The target is profilin from Nonomuraea.

Target sequence: MDVLQHCVDYDVIGSGKFSSAAVIGLDGELLAASEGYAPSPQERHAIVDGFEDLSRVEAAGLKLCGQKFFFISFTGRSLYLKRGPDGAIVVKIKRSIIVAQYVAPIQAPEAGPILESIADELISAGY

Starting minibinder sequence: SLSPRELEAMVEAYIDAVEEFIANGEGEEARRTLRRLLIVAYNNGIMRGLIEAIEERIRRARGRRRERALRLRRIALEVVEEMRRRAQ

Folding the sequences together gives this model.
Amino acid sequence: MDVLQHCVDYDVIGSGKFSSAAVIGLDGELLAASEGYAPSPQERHAIVDGFEDLSRVEAAGLKLCGQKFFFISFTGRSLYLKRGPDGAIVVKIKRSIIVAQYVAPIQAPEAGPILESIADELISAGY
Amino acid sequence: SLSPRELEAMVEAYIDAVEEFIANGEGEEARRTLRRLLIVAYNNGIMRGLIEAIEERIRRARGRRRERALRLRRIALEVVEEMRRRAQ
């Protein structure tokens, strides 16, 4: 099991706060994903492009596995999105992008710090 | 661009996010998020629908949830007034 797949399964999903997670490369490649979670190539490229041009994400959100999530805020490296009571956080780090989804009753103030800490750990490990 | 159904879903997502920011003491983020929603609603001609969505939240809410919905409406009114002054 590689470092990114271990991170997805045991750090992100294993926290108990996220229902689905993936790591994608800056070129849109799917590098790791939790079981049953596979954003399409088009969805992954839209994520990468969103960090290059935020205005499109602000206007239309992002689609993740066929479901539209609407842009709520951007905090320098992290997109916070919502779909009704559920949410998604997308964090761009040094060499990759982490995507994680959570469902109610989990909310962004709880989920966000966990994912940001994991992102910092991956950066420290060279990702 | 968003369909009418997608715009409705976006409005609901934003209202949920603003209420969560209020509930967590993040008033500045609540205000910023609500401003974005109001601008989008204005540009898409759905201000009446947005106002009705906020009022419906207040009508169906009780206790702390109602307090948050009322605070959301107050912030929305302040932001609308701010936008009107800037449009002069």

All structures and binding outcomes described here are computational predictions, and none has been measured experimentally.

## Candidate 1: position 29

The first candidate has glutamine in place of Glu29, a residue of the binder's second helix that only grazes the target's Ser73. Predicted binding is improved, and this becomes the parent sequence, on which further replacements are made. Gln29 is just as marginal a contact, and the binder's Arg36 loses a hydrogen bond to the backbone of target Ile72. Removing a negative charge may help, but the contacts do not explain the gain.

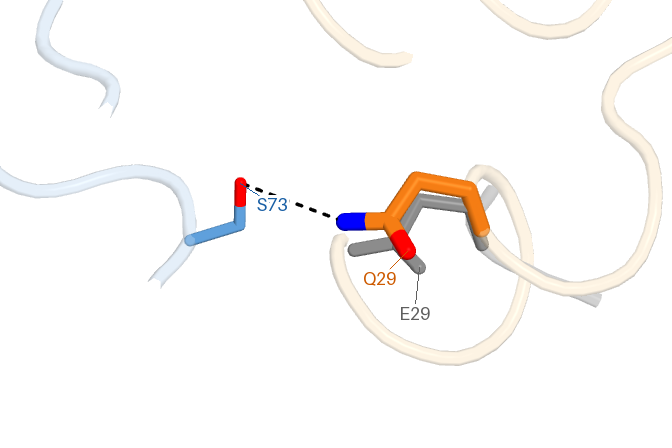
Glutamine (orange) in place of Glu29 (gray), with the target's Ser73 in blue. Each close-up shows one of several predicted models, with close polar atoms joined by dashes; some don't hold up in repeat predictions, and the text doesn't count them.

## Candidate 2: position 17

Arginine is put in place of Ala17, which rests against the target's Ile72 and Lys82 from the binder's first helix. The replacement is predicted to be highly damaging and is discarded. No reliable bound arrangement emerges, plausibly because a long, positive side chain fits poorly in a tight space beside a lysine.

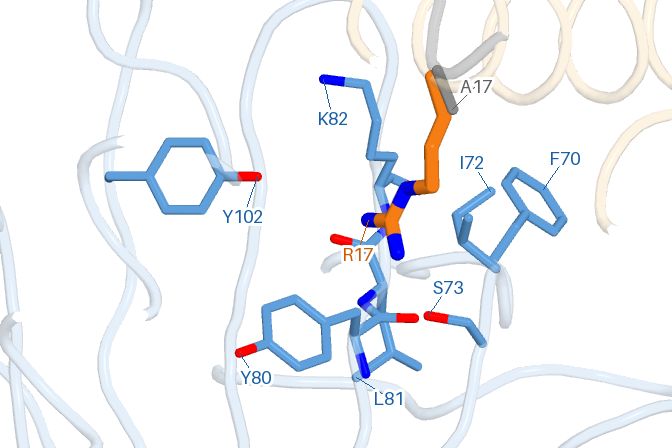
Arginine in place of Ala17, superimposed on the parent's pose, with target residues including Ile72, Tyr80 and Lys82.

## Candidate 3: positions 14 and 17

This candidate combines isoleucine in place of Tyr14 with glutamine in place of Ala17. Tyr14 lies against the target's Phe71 and Ile72 and hydrogen-bonds to the Phe71 backbone, while Ala17 meets Ile72 and Lys82. Predicted binding is far weaker, so the parent sequence stands. The binder cannot be placed with confidence. Crowding at position 17 would agree with the arginine result, but the two replacements cannot be judged separately.

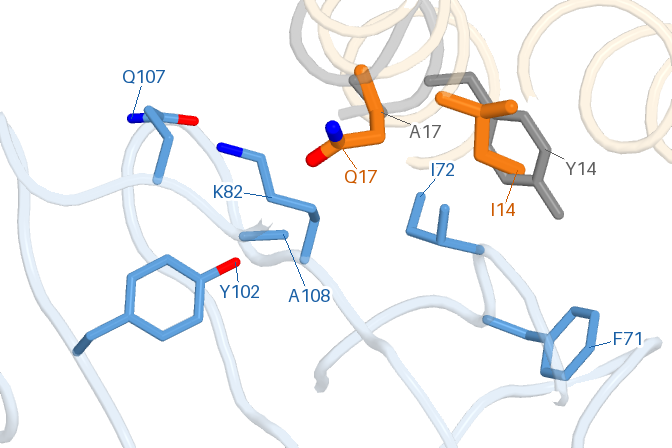
Isoleucine in place of Tyr14 and glutamine in place of Ala17, with target residues including Phe71, Ile72 and Lys82.

## Candidate 4: position 24

Histidine is introduced in place of Asn24, which touches the target's Pro109 from the end of the first helix. The change is predicted to boost binding and is carried forward. His24 keeps that contact and also meets target Gln107, forming a hydrogen bond to it, while the binder's Phe21 shifts from target Ile72 to Pro109. The imidazole ring probably suits this site by offering both a flat surface and polar nitrogens.

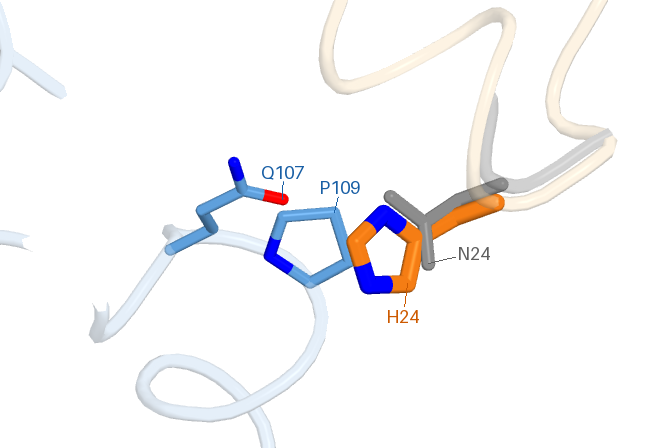
Histidine in place of Asn24, beside the target's Gln107 and Pro109.

## Candidate 5: position 36

Here aspartate stands in place of Arg36, a second-helix residue that contacts the target's Glu58 and Phe71 and hydrogen-bonds to the Glu58 backbone. Predicted binding is reduced, and arginine is retained. Asp36 makes only a glancing contact with target Ile72. It is probably too short to reach arginine's partners, and its charge may be unwelcome near Glu58.

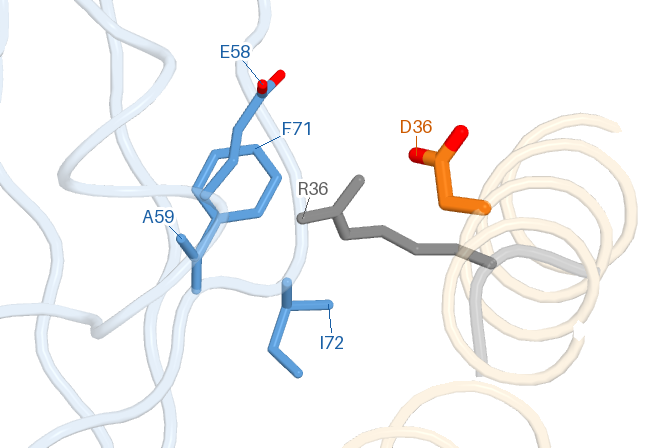
Aspartate in place of Arg36, with the target's Glu58, Ala59, Phe71 and Ile72.

## Candidate 6: positions 20 and 26

The replacements are histidine in place of Glu20 and arginine in place of Glu26. Glu20 forms a salt bridge with the target's Lys82 and touches Gln107, whereas Glu26, in a loop, just brushes target Pro109. This candidate is expected to be a weaker binder and is set aside. His20 keeps only the Gln107 contact, and Arg26 settles against Pro109. The binder's Asp16 takes over the bridge to Lys82, but its His24 no longer packs against Gln107 and its Arg36 loses the hydrogen bond to target Glu58. The substitute bridge may be insufficient compensation, although either replacement could be responsible.

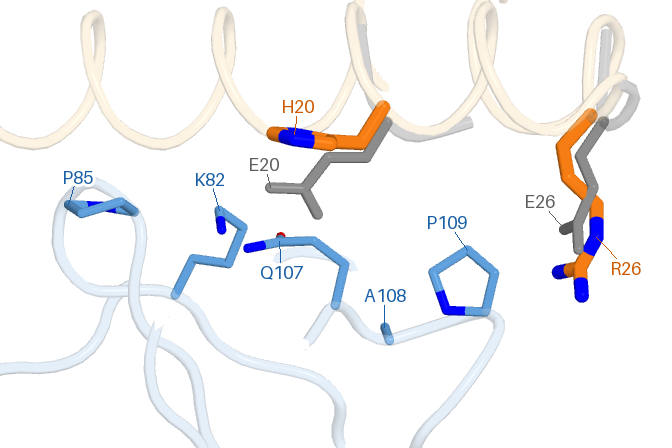
Histidine in place of Glu20 and arginine in place of Glu26, with target residues including Lys82, Gln107 and Pro109.

## Candidate 7: position 17

Tyrosine is tried in place of Ala17, the small neighbour of the target's Ile72 and Lys82. It is predicted to diminish binding, so alanine stays. Tyr17 keeps both contacts and also reaches target Tyr80 and Ala108. Among other shifts, the binder's Ala13 parts from Lys82, and its Arg36 trades a backbone hydrogen bond for a salt bridge with target Glu58. As with arginine and possibly glutamine, bulk here seems to disturb the seating of the helix, even when it adds contacts.

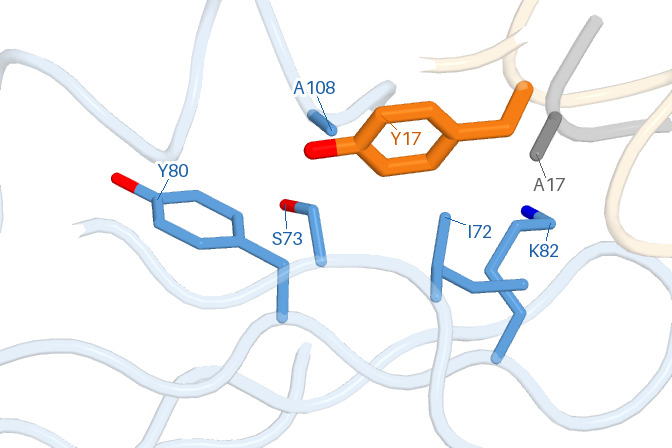
Tyrosine in place of Ala17, among the target's Ile72, Ser73, Tyr80, Lys82 and Ala108.

## Candidate 8: position 2

In the binder's N-terminal loop, valine goes in place of Leu2, which leans on the target's Phe70. Predicted binding is sharply reduced, and the change is rejected. Val2 loses Phe70 and scarcely reaches target Ala59. A shorter side chain may fail to span the gap, though this hardly explains so large an effect.

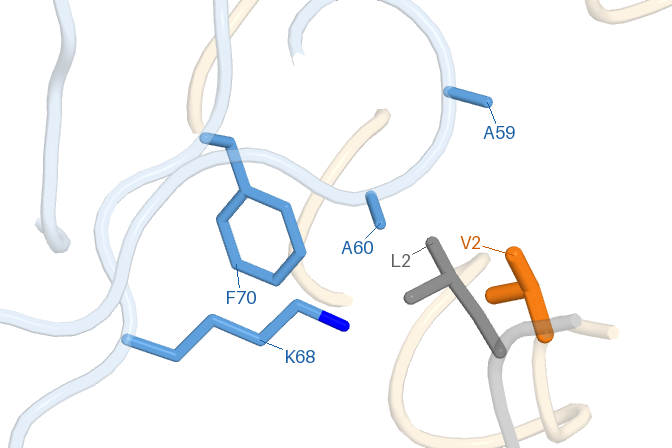
Valine in place of Leu2, with the target's Ala59, Ala60, Lys68 and Phe70.

## Candidate 9: position 33

This candidate carries isoleucine in place of Thr33, a second-helix residue in faint contact with the target's Ile72. The replacement is predicted to be advantageous and enters the parent sequence. Ile33 nestles against Ile72, a hydrophobic pairing that probably underlies the gain. The binder's Gln29 now hydrogen-bonds to target Ser73, and its Glu20 and Phe21 reach target Pro109 and Ala108, respectively. Meanwhile, binder residues Leu2, Ala13 and Ala17 each lose some packing, which suggests that Leu2's contact with target Phe70 is not itself essential.

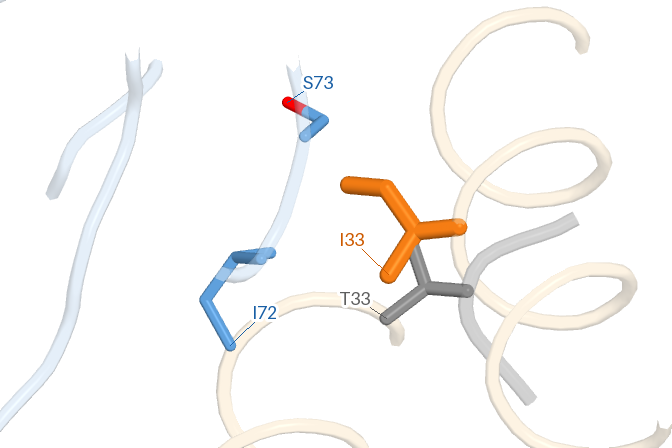
Isoleucine in place of Thr33, next to the target's Ile72 and Ser73.

## Candidate 10: positions 21 and 29

Valine in place of Phe21 is paired with glutamate in place of Gln29. Phe21 covers the target's Ala108 and Pro109, and Gln29 hydrogen-bonds to its Ser73. The result is expected to be a much weaker binder and is not kept. Neither new residue holds a stable contact. The binder's His24, Ile33 and Arg36 lose packing while its Ala13 and Asp16 gain some, suggesting a shifted pose. Both replacements may contribute, since one removes a broad ring and the other undoes an earlier improvement.

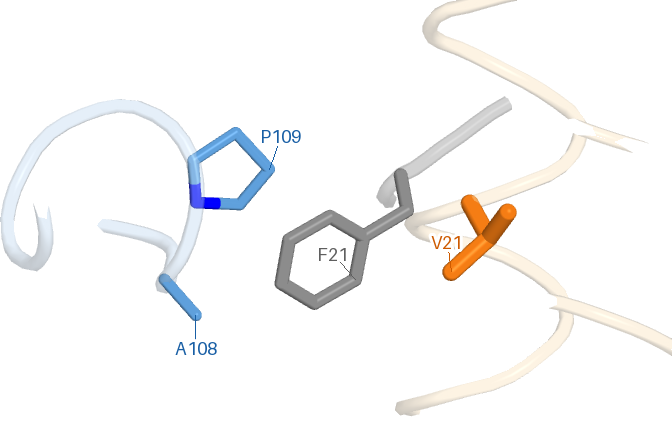
Valine in place of Phe21, with the target's Ala108 and Pro109.

## Candidate 11: positions 9 and 21

The first helix receives glutamate in place of Ala9, which touches the target's Phe70, and tyrosine in place of Phe21, which lies over its Ala108 and Pro109. Predicted binding is stronger, and both replacements are adopted. Each new residue keeps its predecessor's partners, and the binder's Leu2 returns to Phe70. Tyrosine preserves the aromatic surface, and glutamate may offer Phe70 more area than alanine, but neither can be credited alone.

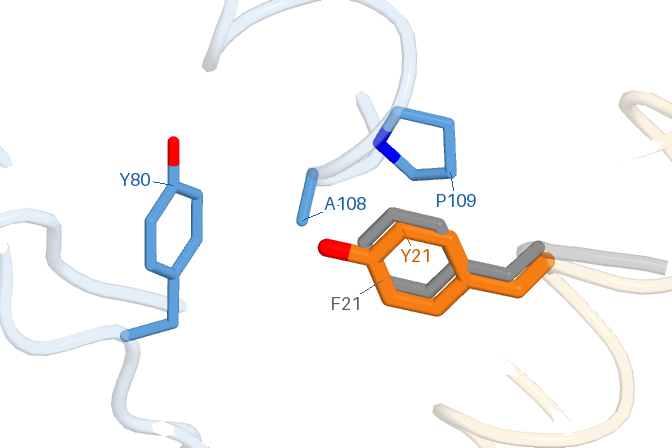
Tyrosine in place of Phe21, with the target's Tyr80, Ala108 and Pro109.

## Candidate 12: positions 20 and 33

Glutamine in place of Glu20 accompanies tyrosine in place of Ile33. Glu20 forms a salt bridge with the target's Lys82 and touches Gln107 and Pro109, while Ile33 sits against target Ile72. Together the changes are predicted to diminish binding greatly, and both are dropped. No dependable pose is available to inspect. Loss of the charge pair and crowding by the larger ring are both plausible causes.

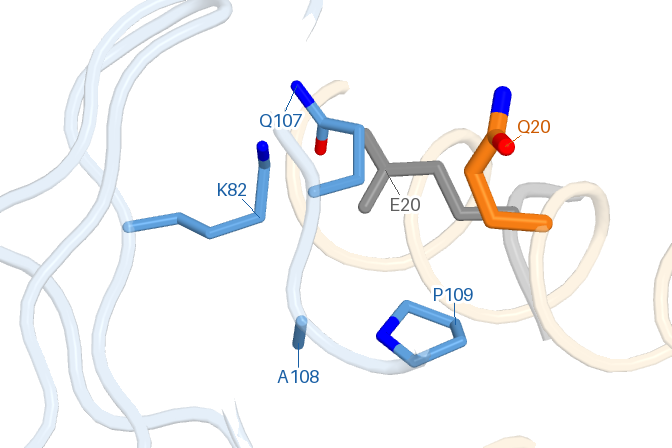
Glutamine in place of Glu20, with the target's Lys82, Gln107, Ala108 and Pro109.

## Candidate 13: position 4

At the start of the first helix, arginine appears in place of Pro4, which has no consistent contact with the target. Predicted binding is essentially unchanged, and the parent sequence keeps proline. Arg4 finds no lasting partner either, as expected for a position outside the interface.

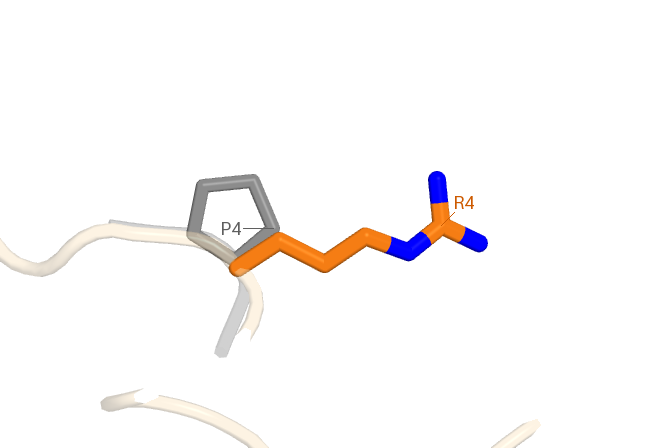
Arginine in place of Pro4, with no target residue near enough to be drawn.

## Candidate 14: position 29

Valine is tested in place of Gln29, the hydrogen-bond partner of the target's Ser73. The replacement is predicted to be tolerated, with no clear gain, so glutamine remains. Val29 makes no persistent contact, implying that the hydrogen bond adds little. Since glutamine and valine fare alike and glutamate fares worse, avoiding negative charge may be what matters here.

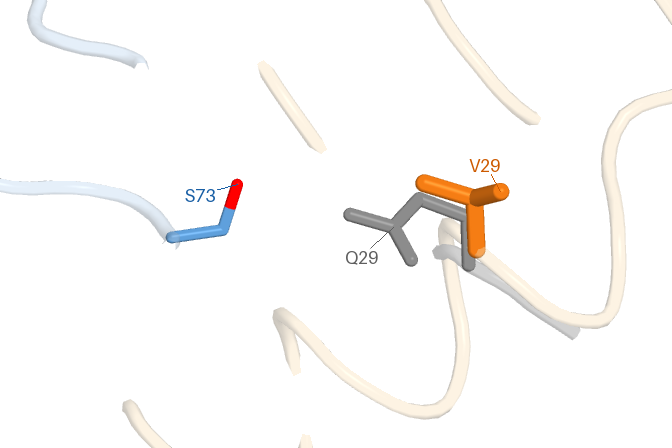
Valine in place of Gln29, with the target's Ser73.

## Candidate 15: positions 6 and 13

This candidate has alanine in place of Glu6 and tyrosine in place of Ala13. Glu6 forms a salt bridge with the target's Lys68, and Ala13 lightly touches its Phe70, Ile72 and Lys82. The pair is predicted to be severely damaging and is abandoned. The modelled complex is too uncertain to assign contacts. Alanine cannot form the salt bridge and tyrosine may overfill the space at position 13, so either could account for the loss.

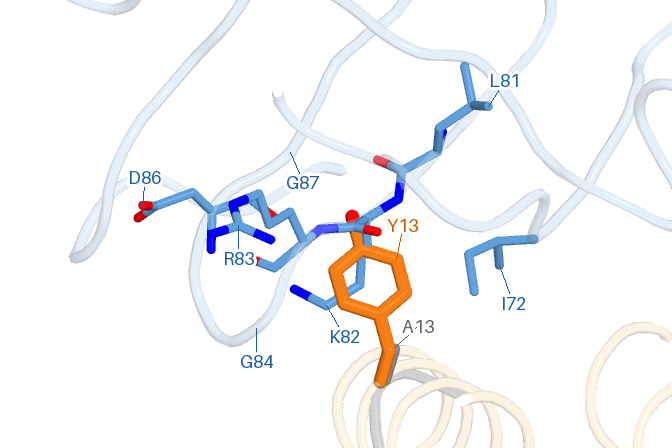
Tyrosine in place of Ala13, superimposed on the parent's pose, with target residues including Ile72, Lys82 and Gly84.

## Candidate 16: positions 13 and 14

Valine in place of Ala13 is combined with serine in place of Tyr14. Ala13 only skims the target's Phe70, Ile72 and Lys82, whereas Tyr14 lies on target Phe71 and Ile72 and hydrogen-bonds to the Phe71 backbone. Predicted binding is improved, and both replacements join the parent sequence. Val13 fits against target Phe70, Lys82 and Gly84, while Ser14 retains only a slight contact with Ile72. Valine may fill a space that alanine leaves open, although its effect is not isolated. Tyr14's contacts appear dispensable, at least alongside Val13.

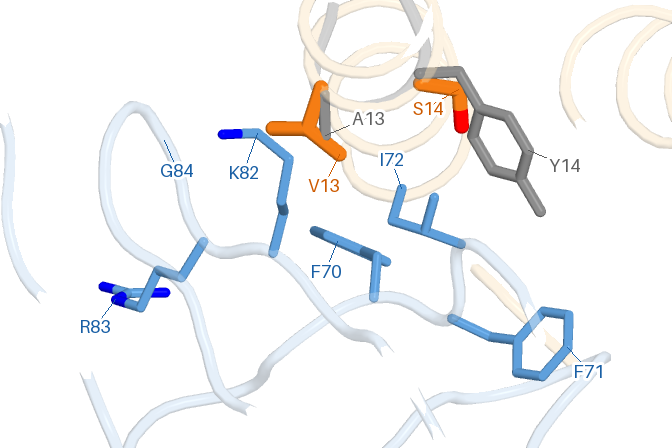
Valine in place of Ala13 and serine in place of Tyr14, with target residues including Phe70, Phe71, Ile72, Lys82 and Gly84.

## Candidate 17: position 1

The binder's N-terminus takes phenylalanine in place of Ser1, which has no regular partner on the target. Predicted binding stays about the same, and serine is kept. Phe1 merely grazes target Ala60, probably because a flexible chain end does little to hold the ring against the surface.

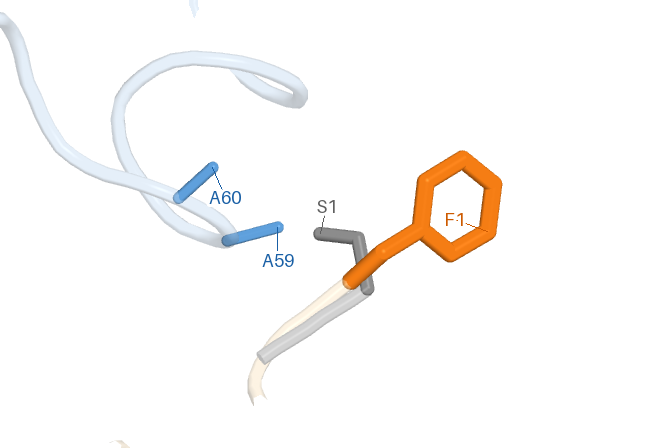
Phenylalanine in place of Ser1, near the target's Ala59 and Ala60.

## The resulting design and the target's preferences

Candidate 16 is the best design overall and is predicted to bind far more strongly than the starting minibinder, through a confidently modelled interface. Its new residues are Glu9, Val13, Ser14, Tyr21, His24, Gln29 and Ile33.

Final sequence: SLSPRELEEMVEVSIDAVEEYIAHGEGEQARRILRRLLIVAYNNGIMRGLIEAIEERIRRARGRRRERALRLRRIALEVVEEMRRRAQ

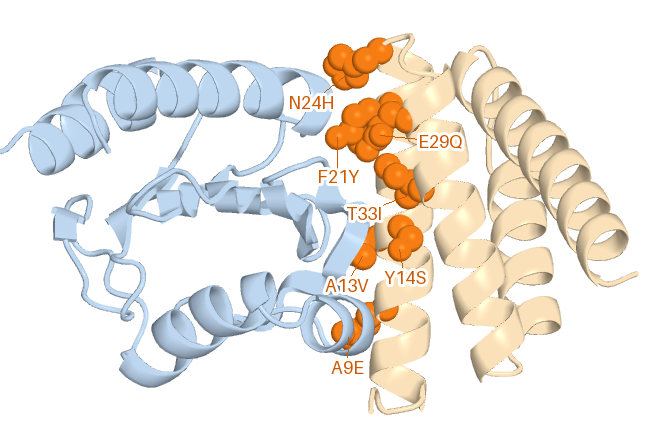
The final complex, with the target in pale blue, the binder in pale orange and side chains that differ from the start as orange spheres.

The predictions favor a binder that covers the target's hydrophobic strand residues Phe70, Phe71 and Ile72 with closely fitted side chains. Binder residues Leu2, Glu6, Glu9, Met10 and Val13 gather around Phe70, while Ala17 and Ile33 meet Ile72. Single replacements support leucine over valine at position 2, a small residue at 17 and isoleucine over threonine at 33. They also support arginine over aspartate at 36, where the long side chain reaches target Phe71 and the Glu58 backbone. Around the target's Gln107, Ala108 and Pro109, the predictions favor rings: histidine at binder position 24 and probably an aromatic residue at 21.

Paired replacements give less certain support for a compact hydrophobic residue at binder position 13 and for glutamates at 6 and 20, which form salt bridges with the target's Lys68 and Lys82. Binder positions 1 and 4 appear permissive, and position 14 need not be aromatic when valine precedes it. The predictions argue against bulk at 17, shortening Leu2 and acidic residues at 29 or 36, and more tentatively against tyrosine at 13 or 33 and the loss of either salt bridge.